The binder covers a mostly helical patch on a DUF3240 domain-containing protein from Betaproteobacteria. Acidic side chains line this surface, with a hydrophobic area and an arginine on one side and strands on the other.

Target sequence: MPDDSPAPGLVLLTLVVPVDLEEALSDLLLRAPDLAGFTVVAAEGHGTSVALVEPAERVRGYARRVYVQTVAQRARADALLAAIRAALPHANLYFWMTPVLAGGRLA

The binder is an antibody Fv with this starting sequence: VH: QVQLQESGPGLVKPSETLSLTCTVSGFSVSRANWHWVRQAPGKGLEWLGVINYSGSTNYNTPFTSRLTISVDTSKNQFSLKLSSVTAADTAVYYCARLHRGPLLHWGQGTLVTVSS VL: EIVLTQSPDFQSVTPKEKVTITCRASQSVSFALHWYQQKPDQSPKLLIKHISELASGIPSRFSGSGSGTDFTLTINSLEAEDAATYYCQQKLKSPYTFGQGTKLEIK

A model of the two together, with the target as the first chain:
Amino acid sequence: MPDDSPAPGLVLLTLVVPVDLEEALSDLLLRAPDLAGFTVVAAEGHGTSVALVEPAERVRGYARRVYVQTVAQRARADALLAAIRAALPHANLYFWMTPVLAGGRLA
Amino acid sequence: QVQLQESGPGLVKPSETLSLTCTVSGFSVSRANWHWVRQAPGKGLEWLGVINYSGSTNYNTPFTSRLTISVDTSKNQFSLKLSSVTAADTAVYYCARLHRGPLLHWGQGTLVTVSS
Amino acid sequence: EIVLTQSPDFQSVTPKEKVTITCRASQSVSFALHWYQQKPDQSPKLLIKHISELASGIPSRFSGSGSGTDFTLTINSLEAEDAATYYCQQKLKSPYTFGQGTKLEIK
């Protein structure tokens, strides 16, 4: 049976990004050294705690968001967050990290 | 090699809807972000909007109520509809593809004239 | 919205001369500034990406520099074929605005 112990320091980094910043963030990530890749998922932010900033958001009652996700060692994820903060200092991006038990190519 | 070609009517009456299609060759329309840019005669480039590979759109502020960008994967095309046009919408319209930051692939452009 | 202001609007230049075009942003655009060349009756063509990286097939007489809000396109030995209008574009944050353009003519 495969070992299901968590890989030391492996995390899924998830960033919640307004649509207007998705291309810049993707561009930054593609230029980051040693990046294995990332996935972009369309999302909608709902609820009273979701800030509705753009005029179109205020009309429709929810915020368009993009999840940008990458699996990386914790130190690399921290370095990516630092690079994003430096390049996008005024962006109010939300993030979280989730432990990853295992990851890789099956073939 | 990726090629983009705009098509659609060259003349549109005021208050009607401008409708253009960009036909994509050599690349799947479902795997990239697609942009529309226009240029009024004698003027500079104006970014209109984008549709990304997940289907989400983002439009330039003056166009948010009038602009729709959509994709037809069965025809490998993406399109632009701009409603309630006026003479100010007369321009050459370009479709363009994002590649690693900038807009690398551009169509040849198509002139749309808004006139009675 | 990030406004890009180019200078000059127009310049008449002699072949072999050095030409400098500036682009100033109303707020920082970090790494995400690109330059395009547009000849009469043609589509724009990517010239320089990410401030200073020449696009494939662009002659080495073209160079880009700058950071933050102030950027420069330089043509070190102008050729007759360089007569065109030049645009900067920021792609840090939507809307992805262009500068108003700089038209170069050859004497």

All structures and binding outcomes here are computed predictions, and none comes from an assay. Binder residues are marked HC (heavy chain) or LC (light chain), and unmarked residues belong to the target. Numbering runs sequentially along each chain and follows no antibody scheme. Each mutant is built on the best design so far, initially the starting one, and is compared with it.

Summary for HC Asn33Arg + LC Lys93Phe: a neutral change in predicted binding. In CDR-H1, the asparagine hydrogen-bonds to Glu22 and Glu23, whereas the arginine forms a salt bridge with Glu22 and rests against Glu23. In CDR-L3, the phenylalanine keeps the lysine's contact with Leu21 but loses Asp20, and elsewhere HC Tyr53 comes off Val40. Gains and losses may cancel, and neither change is kept.

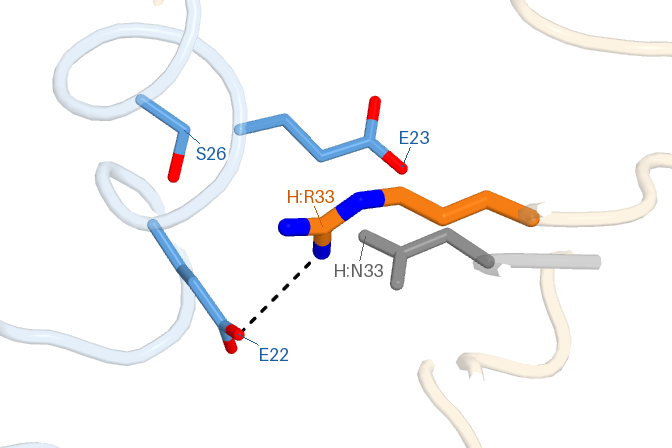
HC Asn33Arg, with the old side chain in gray, the new one in orange, and target residues Glu22, Glu23 and Ser26 in blue. Only one of the repeated predictions is pictured each time, with dashes for its possible hydrogen bonds; the text follows the consensus of the predictions, so the two can differ.

Bearing LC Leu92Val + LC Tyr96Ala, the binder is predicted to bind far less strongly. The original CDR-L3 side chains lie against Leu88 and Glu23, respectively. Shortening both plausibly removes support from the loop, but the mutant cannot be placed reliably on the target, so its contacts are unknown. The pair is dropped.

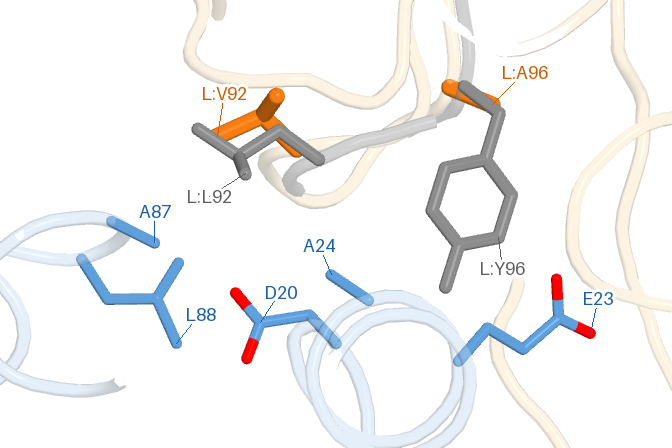
LC Leu92Val + LC Tyr96Ala, overlaid on the earlier design's pose near Asp20, Glu23 and Leu88.

With HC Arg100Tyr + LC Ser30Arg introduced, predicted affinity falls sharply. Beforehand, the CDR-H3 arginine only grazes Asp27 and the CDR-L1 serine sits against Ala87. The mutant has no dependable binding geometry. Losing a positive charge near Asp27 or crowding Ala87 could each be responsible, and the starting design stays.

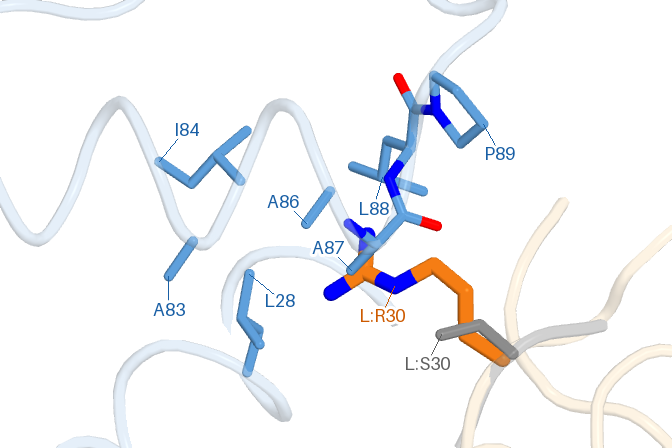
LC Ser30Arg, superimposed on the earlier design's pose near Leu28, Ala87 and Leu88.

Summary for HC Thr57Glu + LC Phe31Tyr: essentially no difference in modelled binding. In CDR-L1, the tyrosine preserves the phenylalanine's packing against Asp27, Leu28 and Ala87 and adds a hydrogen bond to the Ala24 backbone. HC position 57 in CDR-H2 stays at the fringe, near Val19 and now Arg64. Glu22 exchanges its hydrogen bond with HC Asn33 for bonds with HC Asn52 and HC Ser54. The rearrangement brings no clear benefit, and the changes are left behind.

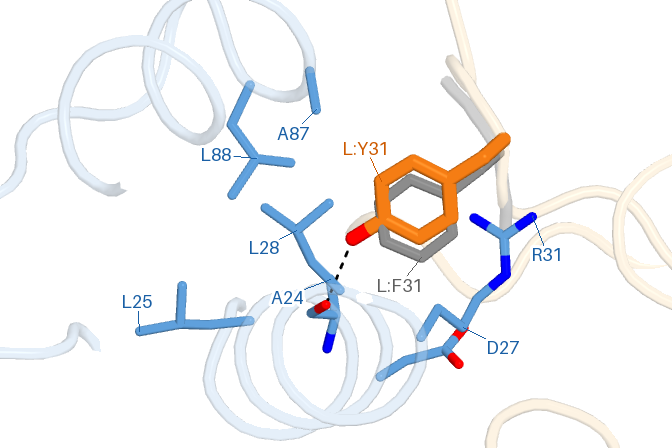
LC Phe31Tyr among target residues including Ala24, Asp27, Leu28 and Ala87.

Bearing HC Arg100Ser + LC Lys93Gln, the binder is expected to hold the target much more weakly. The arginine lies just within reach of Asp27, and the lysine rests on Asp20 and Leu21. No trustworthy pose emerges once they are replaced. Removing two positive charges opposite an acidic surface is a possible cause, though this mutant cannot separate their effects. It is set aside.

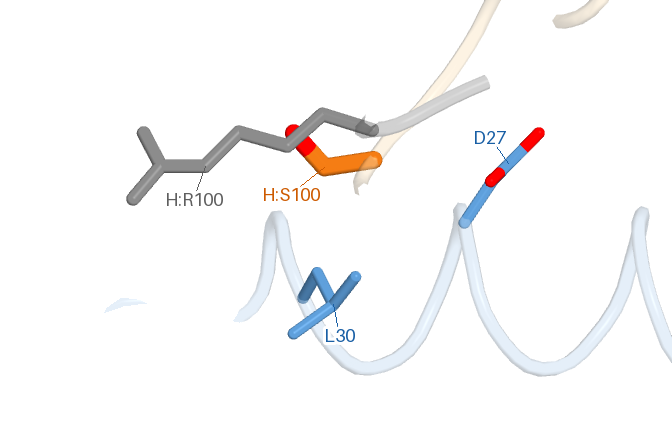
HC Arg100Ser beside Asp27 and Leu30.

With LC Ala32Phe + LC Ser94Ala introduced, computed affinity rises greatly. The alanine in CDR-L1 makes no lasting contact, but the phenylalanine reaches Ala24, Asp27 and Leu88, while its neighbor LC Phe31 gives up Asp27. LC position 94 keeps its packing and its backbone-to-backbone hydrogen bond with Asp20, which needs no serine hydroxyl. Glu22 again shifts from HC Asn33 to HC Asn52 and HC Ser54.

The likeliest explanation is that the ring fills a vacant, largely hydrophobic space, although neither change is tested alone. Both carry forward in the new best design so far.

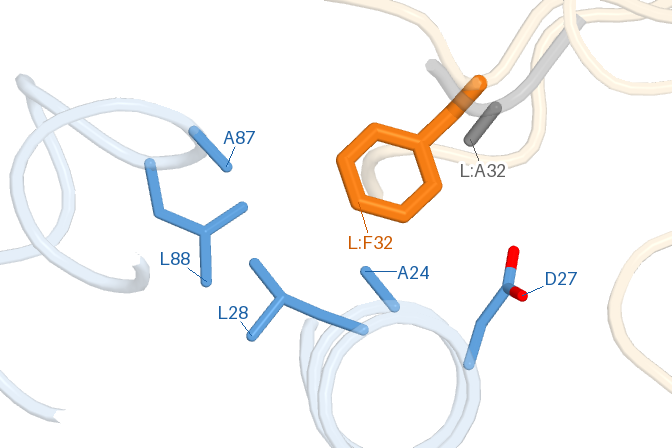
LC Ala32Phe with Ala24, Asp27, Leu28, Ala87 and Leu88.

Summary for HC His35Tyr + HC Arg100Ile: a predicted setback. The tyrosine in CDR-H1 hydrogen-bonds to Glu23 as the histidine does, and the isoleucine packs against Ser26, Asp27 and Leu30, where the arginine makes only glancing contact. However, HC Asn33 loses its packing on Glu23, and HC Asn52 and HC Ser54 lose contacts with Glu22. Disturbance around the glutamates, or the missing positive charge, may outweigh the added packing. Neither change is retained.

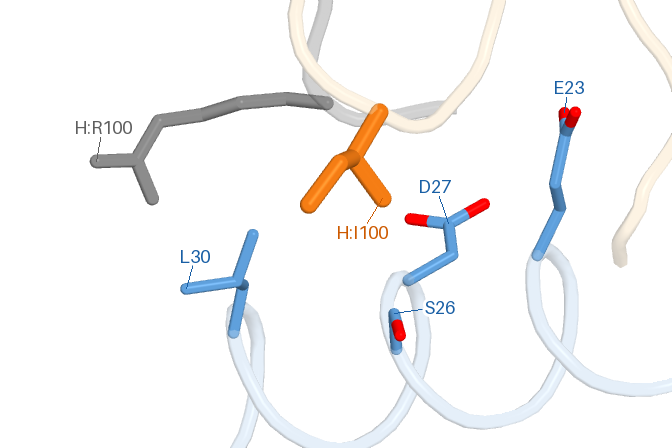
HC Arg100Ile near Glu23, Ser26, Asp27 and Leu30.

Bearing HC Tyr53Ser + HC Ser54Ala, the binder is predicted to bind more strongly. In CDR-H2, replacing the tyrosine leaves only a faint contact with Val40. The adjacent position trades a hydrogen bond to Glu22 for alanine packing against Val40, Val41 and Ala42. HC Asn58 switches its hydrogen bond from the Val19 backbone to Asp20, and HC Ser56 lets go of Val19 and Glu22. Smaller side chains may let the loop settle against the nonpolar strand. The pair joins the best design so far.

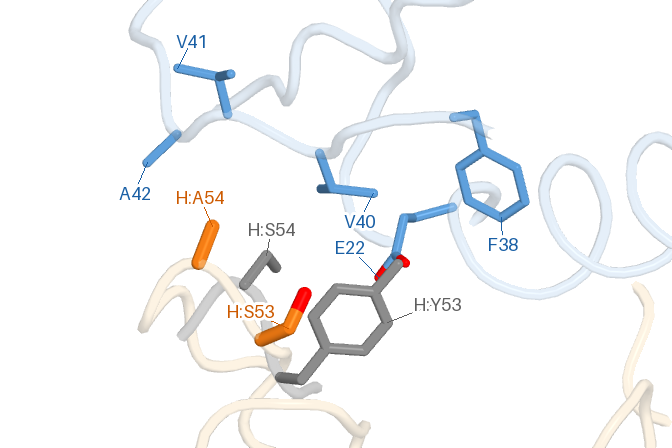
HC Tyr53Ser + HC Ser54Ala beside Glu22, Val40, Val41 and Ala42.

With HC Asn33Phe + HC Asn58Ser introduced, modelled affinity falls. The phenylalanine lies against Glu22 and Glu23 but cannot supply the asparagine's hydrogen bonds to them. The serine in CDR-H2 loses the bond to Asp20 and scarcely reaches Val19. A new bond from LC Ser30 to the Ala87 backbone apparently does not make up for depriving these carboxylates of partners, and the mutant is dropped.

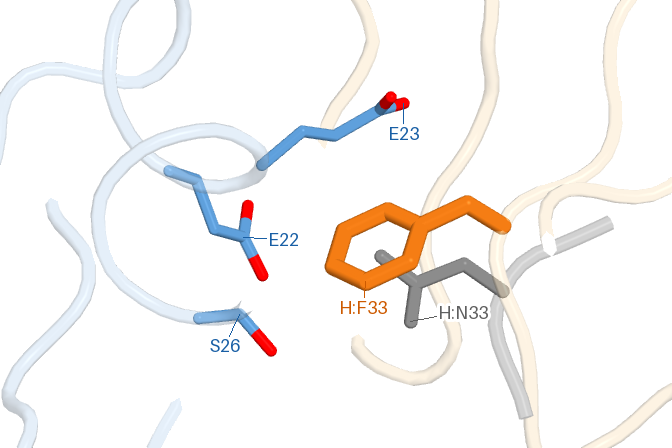
HC Asn33Phe with Glu22, Glu23 and Ser26.

Summary for LC Tyr96Phe: predicted to be neutral. Removing the hydroxyl removes the hydrogen bond that the tyrosine makes to the Asp20 backbone in this design, while the ring stays against Glu23. Small adjustments follow elsewhere, including HC Ser56 returning to Val19. The hydroxyl appears dispensable, but with nothing gained the tyrosine remains.

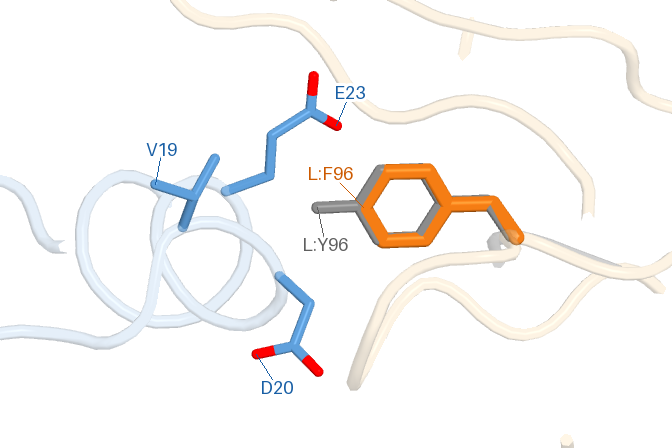
LC Tyr96Phe near Val19, Asp20 and Glu23.

Bearing HC Asn58Leu, the binder has about the same computed binding strength. The leucine keeps the contact with Val19 and replaces the hydrogen bond to Asp20 with packing. A similarly sized nonpolar side chain thus seems to serve as well here, which suggests that loss of this bond alone does not explain the HC Asn33Phe + HC Asn58Ser result. The asparagine stays.

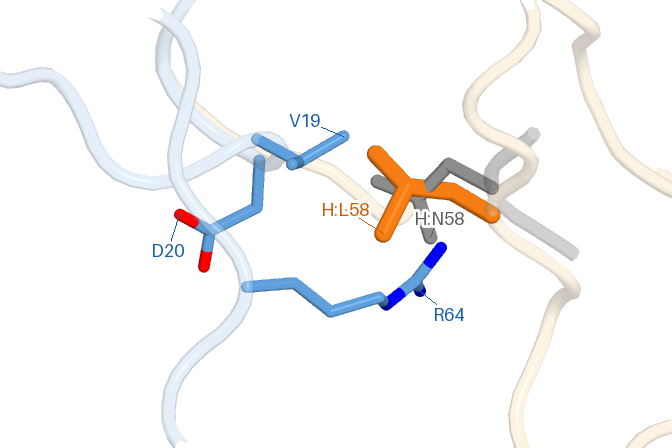
HC Asn58Leu beside Val19, Asp20 and Arg64.

With LC Phe32Leu + LC Leu92Val introduced, expected affinity drops. At LC position 32, leucine still meets Ala24 and Asp27 but no longer reaches Leu88. LC position 92 only skims Asp20, Leu21, Ala24 and Leu88 with either side chain. The lost reach of the aromatic ring is the more visible explanation, although the valine may contribute. Both changes are discarded.

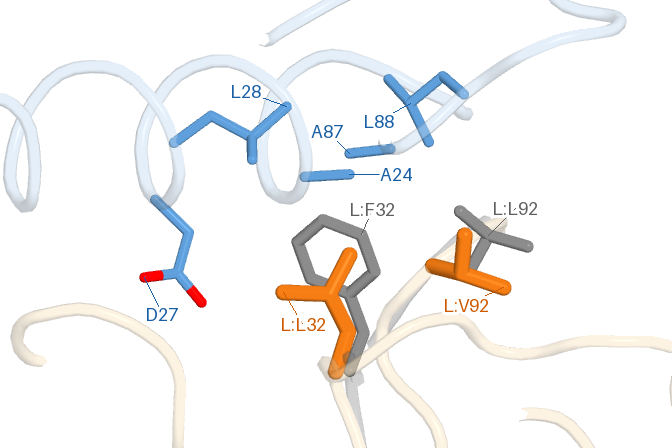
LC Phe32Leu + LC Leu92Val with Ala24, Asp27, Leu28, Ala87 and Leu88.

Summary for LC Glu53Gln + LC Tyr96His: no appreciable shift in predicted binding. In CDR-L2, the glutamine gives up the salt bridge to Arg31 and stays only loosely near it. The histidine keeps a ring against Glu23 but lacks the tyrosine's bond to the Asp20 backbone. Neither polar interaction seems essential in this setting, and the best design so far is unchanged.

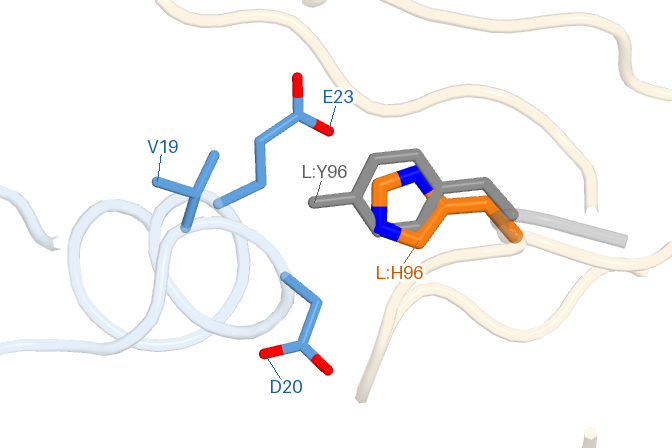
LC Tyr96His next to Val19, Asp20 and Glu23.

Bearing HC Ser56Tyr + LC Leu92Asp, the binder is modelled as binding far more weakly. Both original side chains make only marginal contact, the CDR-H2 serine with Ala42 and Val66, and the leucine with Asp20, Leu21, Ala24 and Leu88. The mutant's placement is too uncertain to read contacts from. A carboxylate may be unwelcome among nonpolar residues and near Asp20, or the tyrosine may be too bulky beside the strands. Neither is kept.

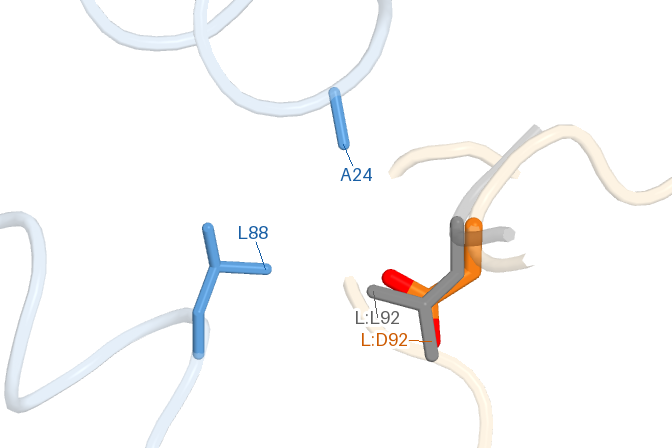
LC Leu92Asp, overlaid on the earlier design's pose beside Ala24 and Leu88.

With HC Gly101Tyr + LC Tyr96Lys introduced, predicted affinity falls steeply. The new lysine lies against Glu23, as the ring it replaces does, and forms a salt bridge to it. However, Glu23 loses its existing bridge to LC Lys91 and its packing with HC Leu98. In CDR-H3, the glycine brushes Asp27, while the tyrosine finds no stable contact. Competition between the lysines, or strain from replacing a flexible glycine, may disrupt the site. The mutant is rejected.

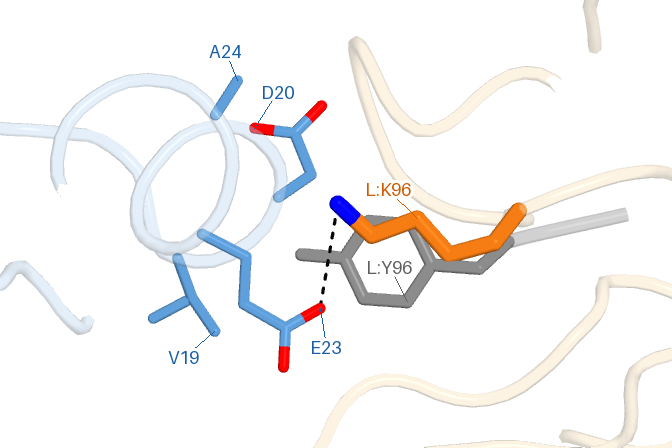
LC Tyr96Lys with Val19, Asp20, Glu23 and Ala24.

Summary for HC Thr57Arg: a neutral change in computed affinity. The threonine hardly meets Arg64, whereas the mutant makes a backbone hydrogen bond to it. Such a bond does not require an arginine side chain, which fits the earlier tolerance of glutamate here in a paired change. The threonine is retained.

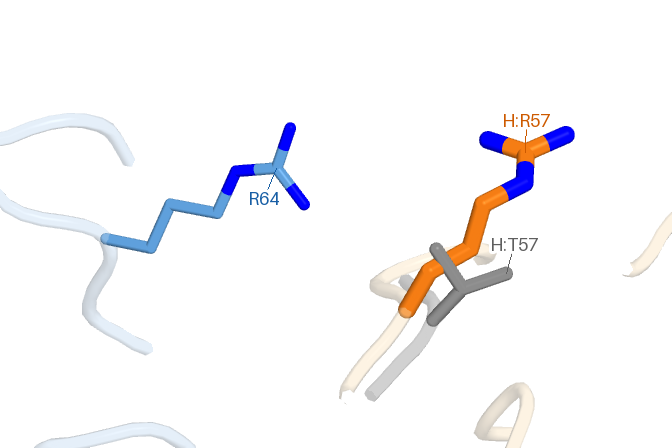
HC Thr57Arg beside Arg64 of the target.

Bearing LC Lys93Gln, the binder is predicted to bind with essentially unchanged strength. The glutamine keeps the contact with Leu21 and loses that with Asp20, much as phenylalanine does. This points to HC Arg100Ser as the likelier cause of the large loss when the two changes are combined, although the surrounding design now differs. The lysine stays.

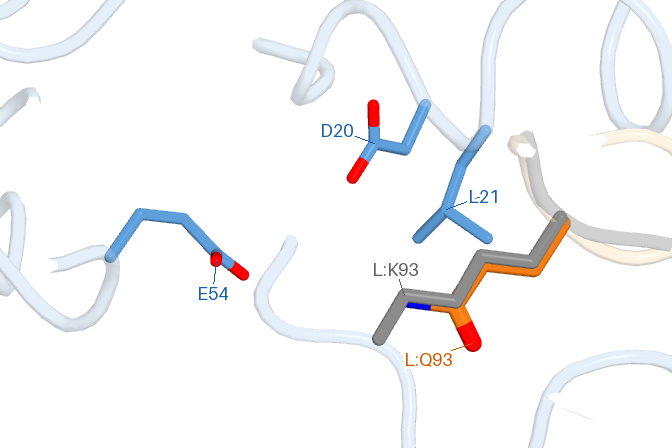
LC Lys93Gln near Asp20, Leu21 and Glu54.

With HC Ser56Thr introduced, modelled affinity rises. The serine is only at the edge of contact with Ala42 and Val66, while the threonine packs against Val66. Its extra methyl group probably closes a small hydrophobic gap while preserving the hydroxyl. The gain belongs to this single change, which is kept.

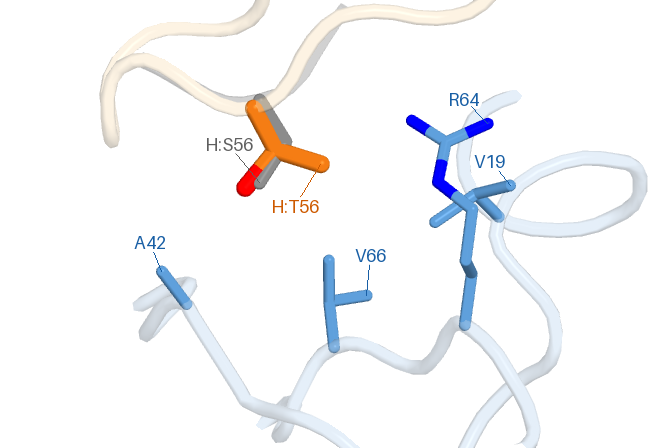
HC Ser56Thr with Val19, Ala42, Arg64 and Val66.

The best design overall carries HC Tyr53Ser + HC Ser54Ala + HC Ser56Thr + LC Ala32Phe + LC Ser94Ala. It is predicted to bind far better than the starting design, and its interface is modelled with confidence.

Final sequence: VH: QVQLQESGPGLVKPSETLSLTCTVSGFSVSRANWHWVRQAPGKGLEWLGVINSAGTTNYNTPFTSRLTISVDTSKNQFSLKLSSVTAADTAVYYCARLHRGPLLHWGQGTLVTVSS VL: EIVLTQSPDFQSVTPKEKVTITCRASQSVSFFLHWYQQKPDQSPKLLIKHISELASGIPSRFSGSGSGTDFTLTINSLEAEDAATYYCQQKLKAPYTFGQGTKLEIK

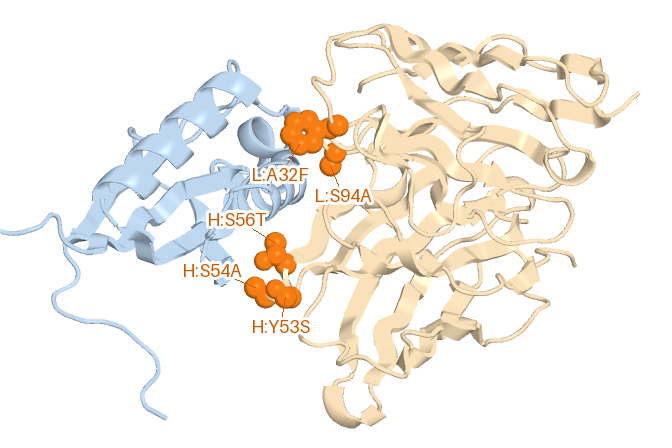
The whole final complex, with the target in pale blue, the binder in pale orange, and side chains that differ from the start as orange spheres.

Against this target, the predictions favor a polar center flanked by closely fitted nonpolar contacts. At the center, Glu22 and Glu23 take hydrogen bonds from HC Asn33, HC His35 and HC Asn52. Glu23 also pairs with LC Lys91 and is covered by HC Leu98 and a ring at LC position 96, where tyrosine, phenylalanine and histidine all appear acceptable. Asp20 is held by the backbone of LC Ala94 and by HC position 58, which accepts asparagine or leucine.

On the helical flank, the favored design has aromatic rings at LC positions 31 and 32, with LC Phe32 spanning Ala24, Asp27, Leu28 and Leu88, and LC His50 bonding to Asp27 and Arg31. On the strand flank, it has small CDR-H2 side chains: HC Ser53, HC Ala54 against Val41 and Ala42, and HC Thr56 against Val66. HC position 57 and LC positions 53 and 93 tolerate the substitutions tried.

The cautions are less certain, since each comes from paired changes. The predictions favor keeping HC Arg100 despite its slight contacts, and likewise LC Leu92, because every mutant that replaces either fares worse. They also argue against bulky side chains at HC positions 56 and 101 or LC position 30, a nonpolar ring at HC position 33, and alanine or lysine at LC position 96. A new contact appears to be of little use when it costs Glu23 its existing partners.